# Antibody Fv design against a Sphingobium DUF86 domain-containing protein

Target (residues unprefixed): MSEWDRDRDLLELIIELIGHVQRRVPKLTAADFLVDKDEIDLTAFRLLHIGEATNKLSPEFKARYPAMPWADIYRMRNIISHDYFGLDPHIVWQTAMHGMEELLVICRAELNSLN

Starting Fv (heavy chain H:, light chain L:, each numbered sequentially): VH: EVQLQESGPSLVKPSQTLSLTCSVTGDSVTSGLWSWIRKFPGNKLEYMGYIFSADLINYHPSLKSRISITRDTSKNQYYLQLNSVTTEDTATYYCARGLFDYWGQGTSVTVSS VL: DIVLTQSPATLSVTPGDSVSLSCRASQSVTWLLHWYQQKSHESPRLLIKYDDVRMSGIPSRFSGSGSGTDFTLSINSVETEDFGMYFCQQNYNTPYTFGGGTKLEIK

All structures and binding effects described here were predicted by computation, not measured.

## The CDR-H2, CDR-L2 and CDR-L3 loops

Trial 1, H:S53M + L:Y50T, ranked far worse than the starting design, the initial template for substitutions. H:S53 in CDR-H2 had only brushed A67 and E102, whereas L:Y50 in CDR-L2 had packed against Q22 and hydrogen-bonded to it. The variant could not be placed reliably, and the trial did not separate the two effects.

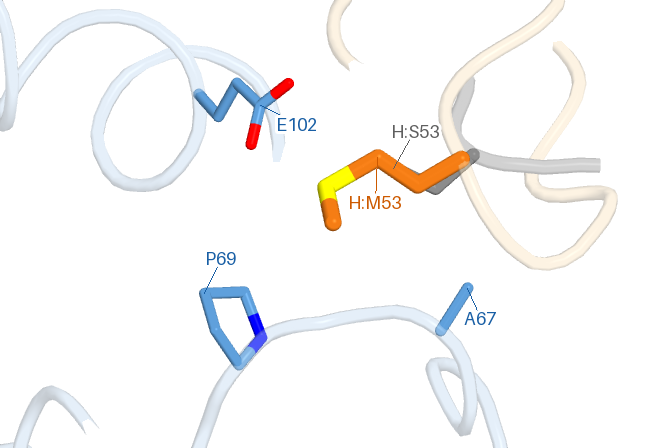
H:S53M overlaid on the template's pose, with the old side chain gray, the new one orange, and target A67, P69 and E102 blue. Here and below, any dashes link polar atoms that lie close in one sampled model; the discussion ignores those that don't recur across predictions.

In trial 2, L:Y96L in CDR-L3, predicted affinity fell sharply. The tyrosine had hardly reached V105, so its direct contact did not explain why the binding mode became uncertain.

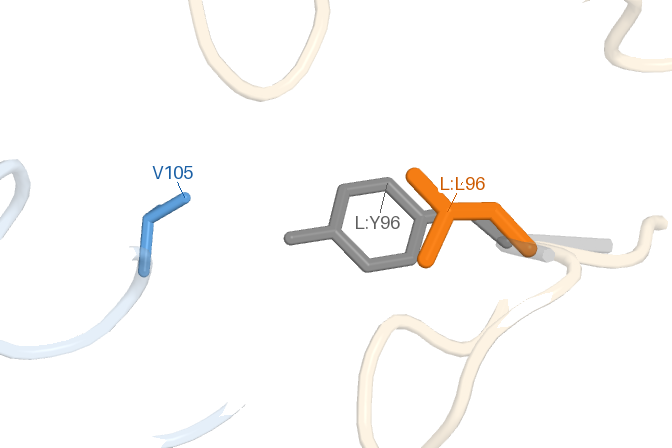
L:Y96L beside target V105.

Trial 3, L:Y96N, came out far behind in the prediction, again without a dependable pose. Since neither an aliphatic nor a small polar side chain could stand in, the ring may have supported the binder's own loops.

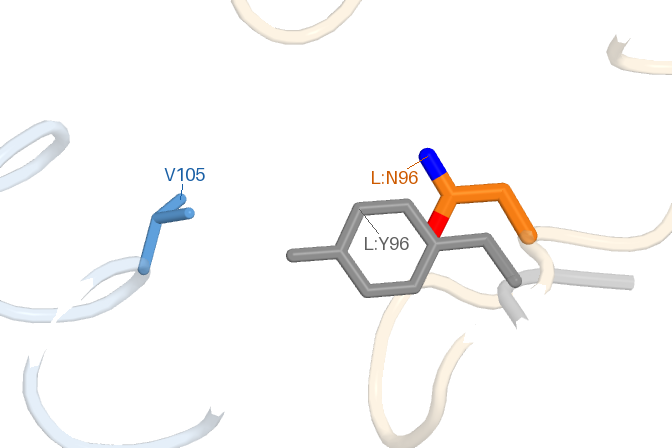
L:Y96N beside target V105.

Trial 4, H:F52V in CDR-H2, was predicted to impair binding severely. The phenylalanine had rested against M68, E102 and I106. Short, β-branched valine perhaps could not reach this largely nonpolar patch, though the model was too uncertain to show it.

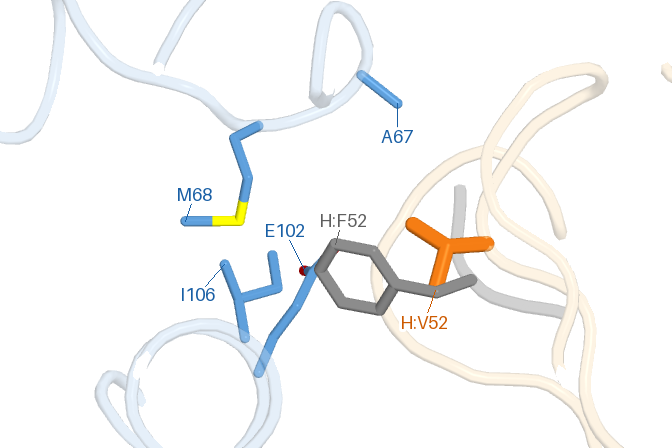
H:F52V with target A67, M68, E102 and I106.

## Around target E102, R108 and N112

H:G32Y + L:N93Y, trial 5, ranked much worse. The backbone of H:G32 in CDR-H1 had hydrogen-bonded to E102, and L:N93 in CDR-L3 to R108 and N112. Bulky rings could have disrupted either polar site, but no trustworthy complex emerged.

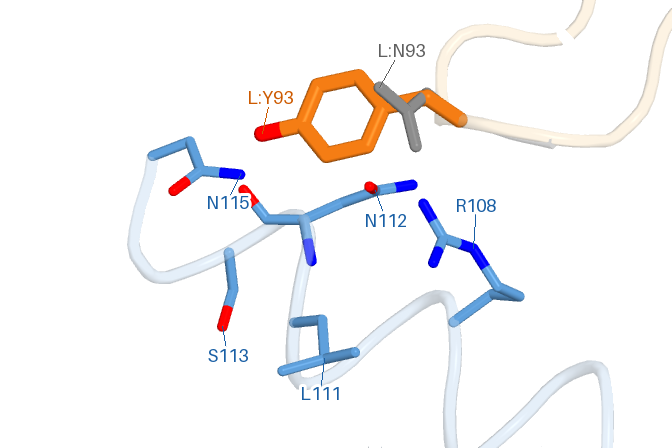
L:N93Y overlaid on the template's pose, with target R108, L111, N112, S113 and N115.

With H:G32I alone in trial 6, the modelled interface deteriorated greatly and its geometry became uncertain. Glycine takes little room and allows unusual backbone angles, either of which may have enabled the bond to E102.

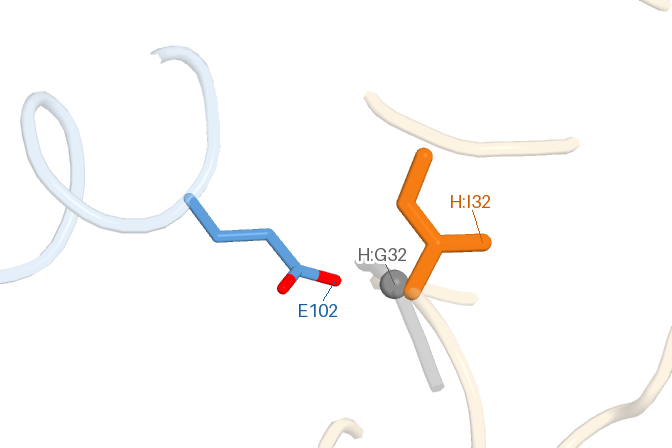
H:G32I beside target E102.

Predicted affinity dropped steeply with L:N93S in trial 7. Serine is polar but shorter than asparagine, and possibly could not bridge R108 and N112. Its own contacts could not be assigned.

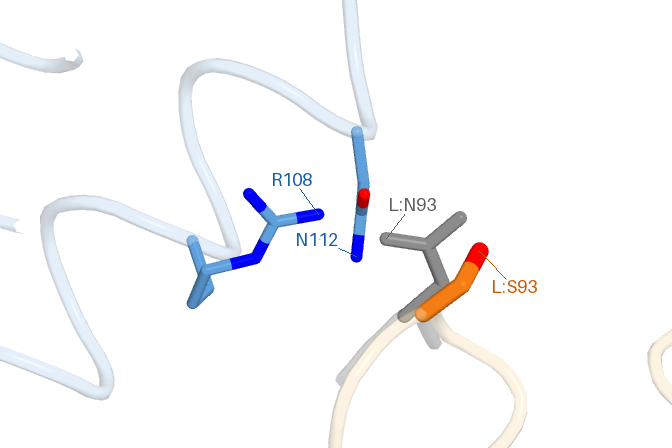
L:N93S overlaid on the template's pose, with target R108 and N112.

Trial 8, H:S53Q, came out far behind in the prediction and gave no clear binding mode. Serine's marginal contacts with A67 and E102 left little to lose, so the longer glutamine may have crowded the site. The same could have applied to methionine in trial 1.

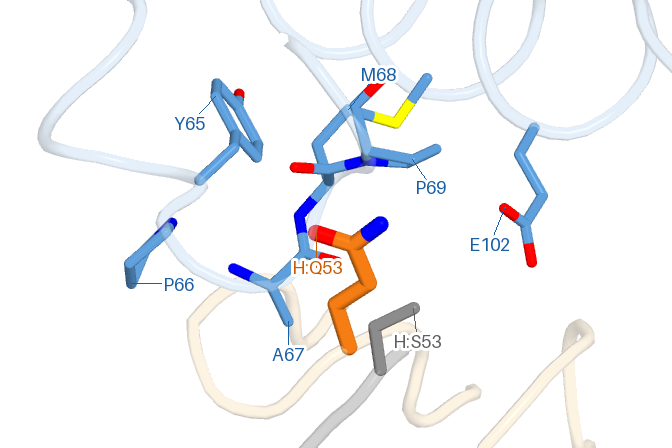
H:S53Q overlaid on the template's pose, with target Y65 through P69 and E102.

## Around target Y65, R23 and K27

Trial 9, H:L56I + L:D52Y, ranked far worse than the still unchanged template. H:L56 in CDR-H2 had leaned on Y65, and L:D52 in CDR-L2 had formed a salt bridge with K27. Losing that charge was a plausible cause, but the pose was unreliable and isoleucine could also have contributed.

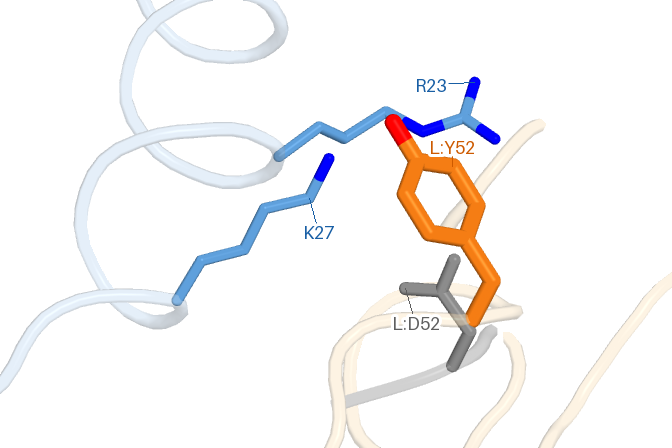
L:D52Y with target R23 and K27.

Trial 10, H:L56F + L:D51E, was predicted to improve binding and became the template. H:F56 kept the Y65 contact and extended to I106. In CDR-L2, L:D51 had scarcely reached R23, while the longer glutamate formed a salt bridge with it. Elsewhere, H:F52 gained contact with A67 and H:G32 lost its bond to E102. Either substitution could have driven the gain.

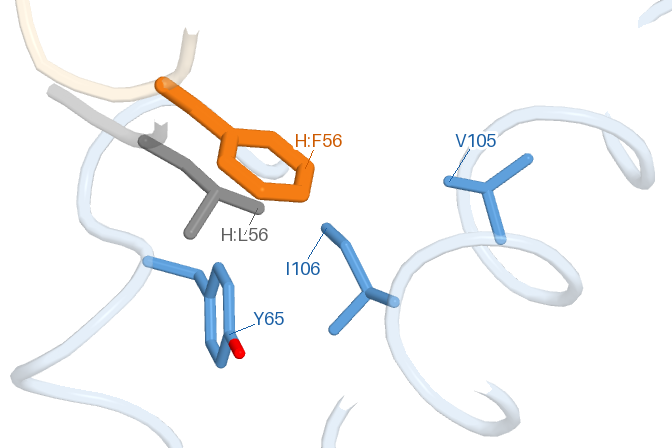
H:L56F with target Y65, V105 and I106.

With H:F56H in trial 11, predicted affinity rose, and the substitution was kept. Histidine stayed against Y65 but gave up I106. The H:G32 backbone bond to E102 returned, while L:D52 lost a salt bridge it had made with R23 in the template. The smaller, more polar ring may have let the heavy chain settle more favorably.

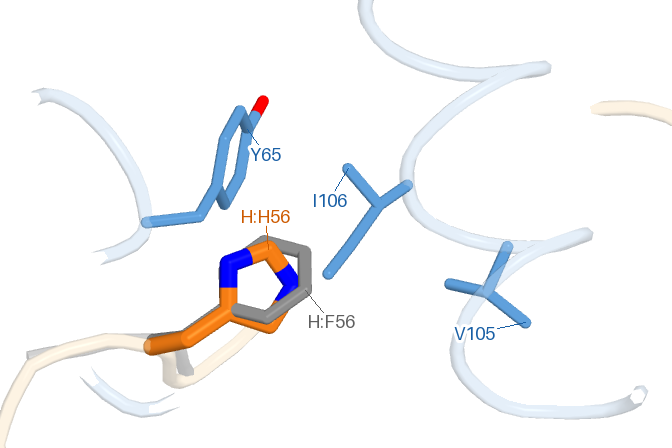
H:F56H with target Y65, V105 and I106.

## The light-chain face

Trial 12, L:N93W, ranked far worse, with no credible placement on the target. Tryptophan replaced the amide that had bonded to R108 and N112. Together with the serine and tyrosine variants, this suggested that the site favored both asparagine's size and its hydrogen-bonding pattern.

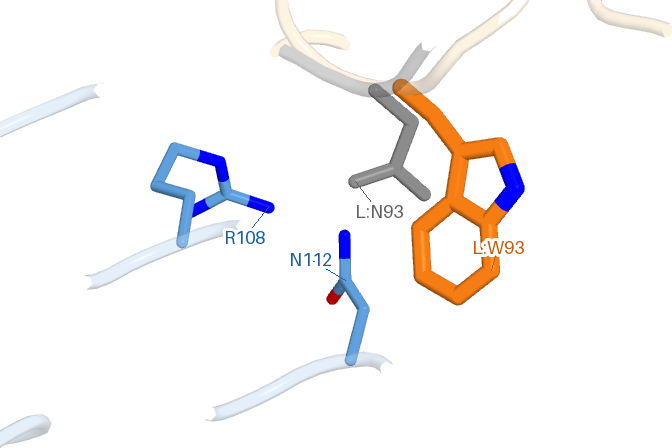
L:N93W with target R108 and N112.

L:Y50T, tested alone in trial 13, came out behind in the prediction. Threonine only grazed Q22, where tyrosine had supplied packing and a hydrogen bond. L:W31 and L:L32 in CDR-L1 also lost contact with L104, so the ring probably helped seat the neighboring loop.

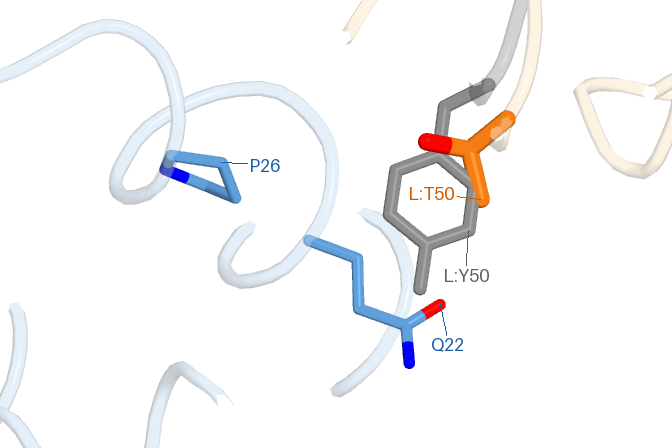
L:Y50T with target Q22 and P26.

In trial 14, L:D52W, the modelled interface deteriorated severely, leaving the pose undetermined. As in trial 9, a neutral aromatic had replaced the acid paired with K27. Lost charge, added bulk or both could have been responsible.

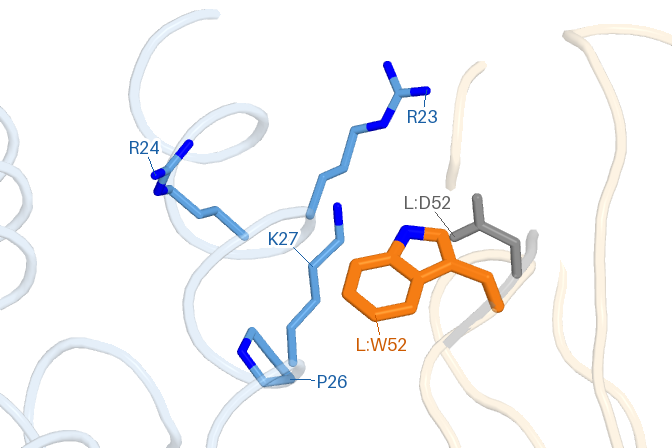
L:D52W with target R23, R24, P26 and K27.

## Along the target's E101–N112 helix

Trial 15, H:L33I + L:Y92W, ranked better, and both substitutions entered the template. In CDR-H1, H:I33 retained leucine's contact with V105 but lay against E102 instead of E101. In CDR-L3, L:W92 lost tyrosine's side-chain hydrogen bond to R108, kept the backbone bond and packing there, and reached I15. L:W31 also picked up I18. Broader nonpolar burial may have helped, though neither substitution was tested alone.

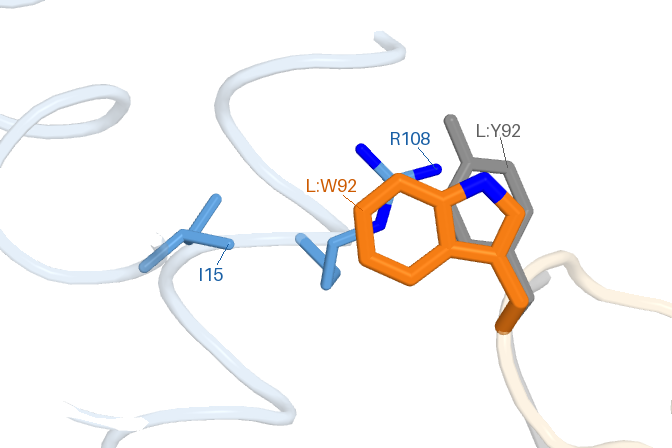
L:Y92W with target I15 and R108.

Predicted affinity fell with the reversion H:H56F in trial 16, so histidine stayed. Phenylalanine touched V105 and A109 as well as Y65, so the extent of packing did not explain the result. The preference did agree with trial 11.

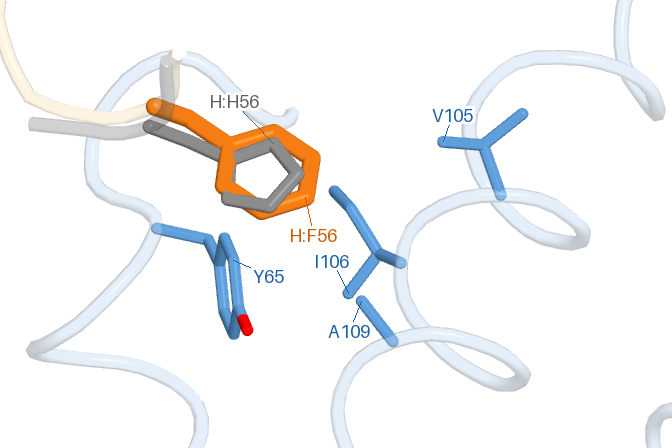
H:H56F with target Y65, V105, I106 and A109.

Trial 17, H:F52L, came out ahead in the prediction and was carried forward. Leucine kept E102 and I106 and exchanged M68 for V105. Next to it, H:S53 gained backbone and side-chain hydrogen bonds to E102, and H:I33 added contact with E101. Leucine perhaps let the loop approach more closely than phenylalanine did, while keeping the reach that valine lacked.

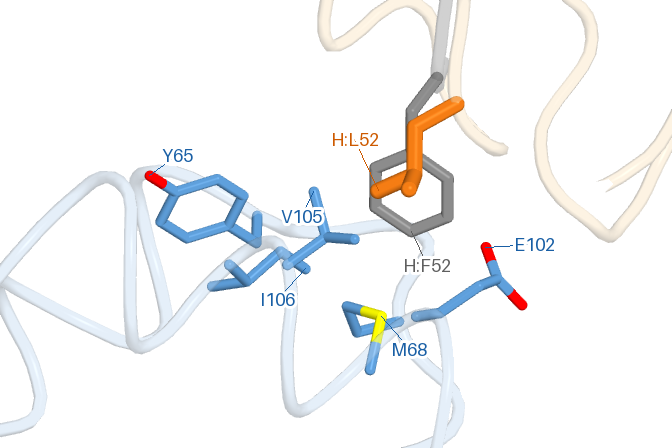
H:F52L with target Y65, M68, E102, V105 and I106.

## The whole interface

The best design carried H:L33I + H:F52L + H:L56H + L:D51E + L:Y92W. It ranked far better than the start, and its interface was predicted with confidence.

Final Fv: VH: EVQLQESGPSLVKPSQTLSLTCSVTGDSVTSGIWSWIRKFPGNKLEYMGYILSADHINYHPSLKSRISITRDTSKNQYYLQLNSVTTEDTATYYCARGLFDYWGQGTSVTVSS VL: DIVLTQSPATLSVTPGDSVSLSCRASQSVTWLLHWYQQKSHESPRLLIKYEDVRMSGIPSRFSGSGSGTDFTLSINSVETEDFGMYFCQQNWNTPYTFGGGTKLEIK

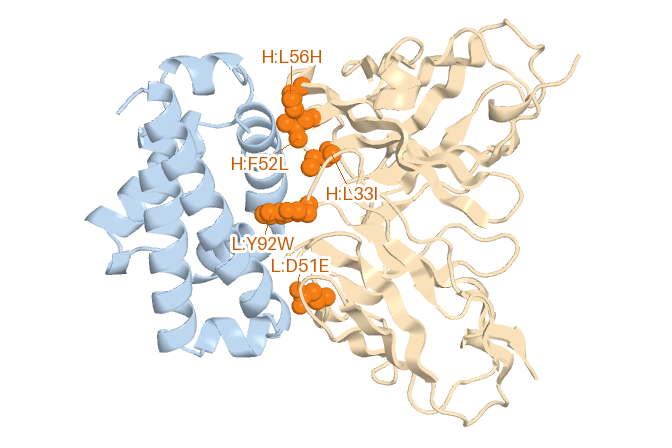
The final complex, with the target pale blue, the binder pale orange and side chains that differ from the start as orange spheres.

On the heavy chain, the predictions favored medium-sized aliphatic side chains, H:I33 and H:L52, against the E102, V105 and I106 patch, with small H:G32 and H:S53 hydrogen-bonding to E102. Against Y65, histidine was preferred to phenylalanine at H:56.

On the light chain, they favored aromatics along the I15–K27 helix: L:W31 across I15 to R23, L:Y50 at Q22, and L:W92 between I15 and R108. Acidic L:E51 and L:D52 complemented R23 and K27, and the L:N93 amide engaged R108 and N112. Framework L:K49 paired with E101, although H:D101 placed a like charge near that same target residue, a feature left untested.

The predictions argued against enlarging H:G32 or H:S53, shortening H:52 to valine, replacing L:N93, putting an aromatic at L:52, or removing the ring of L:Y50 or L:Y96. They favored keeping even H:S53 and L:Y96, which had only marginal target contacts at the start.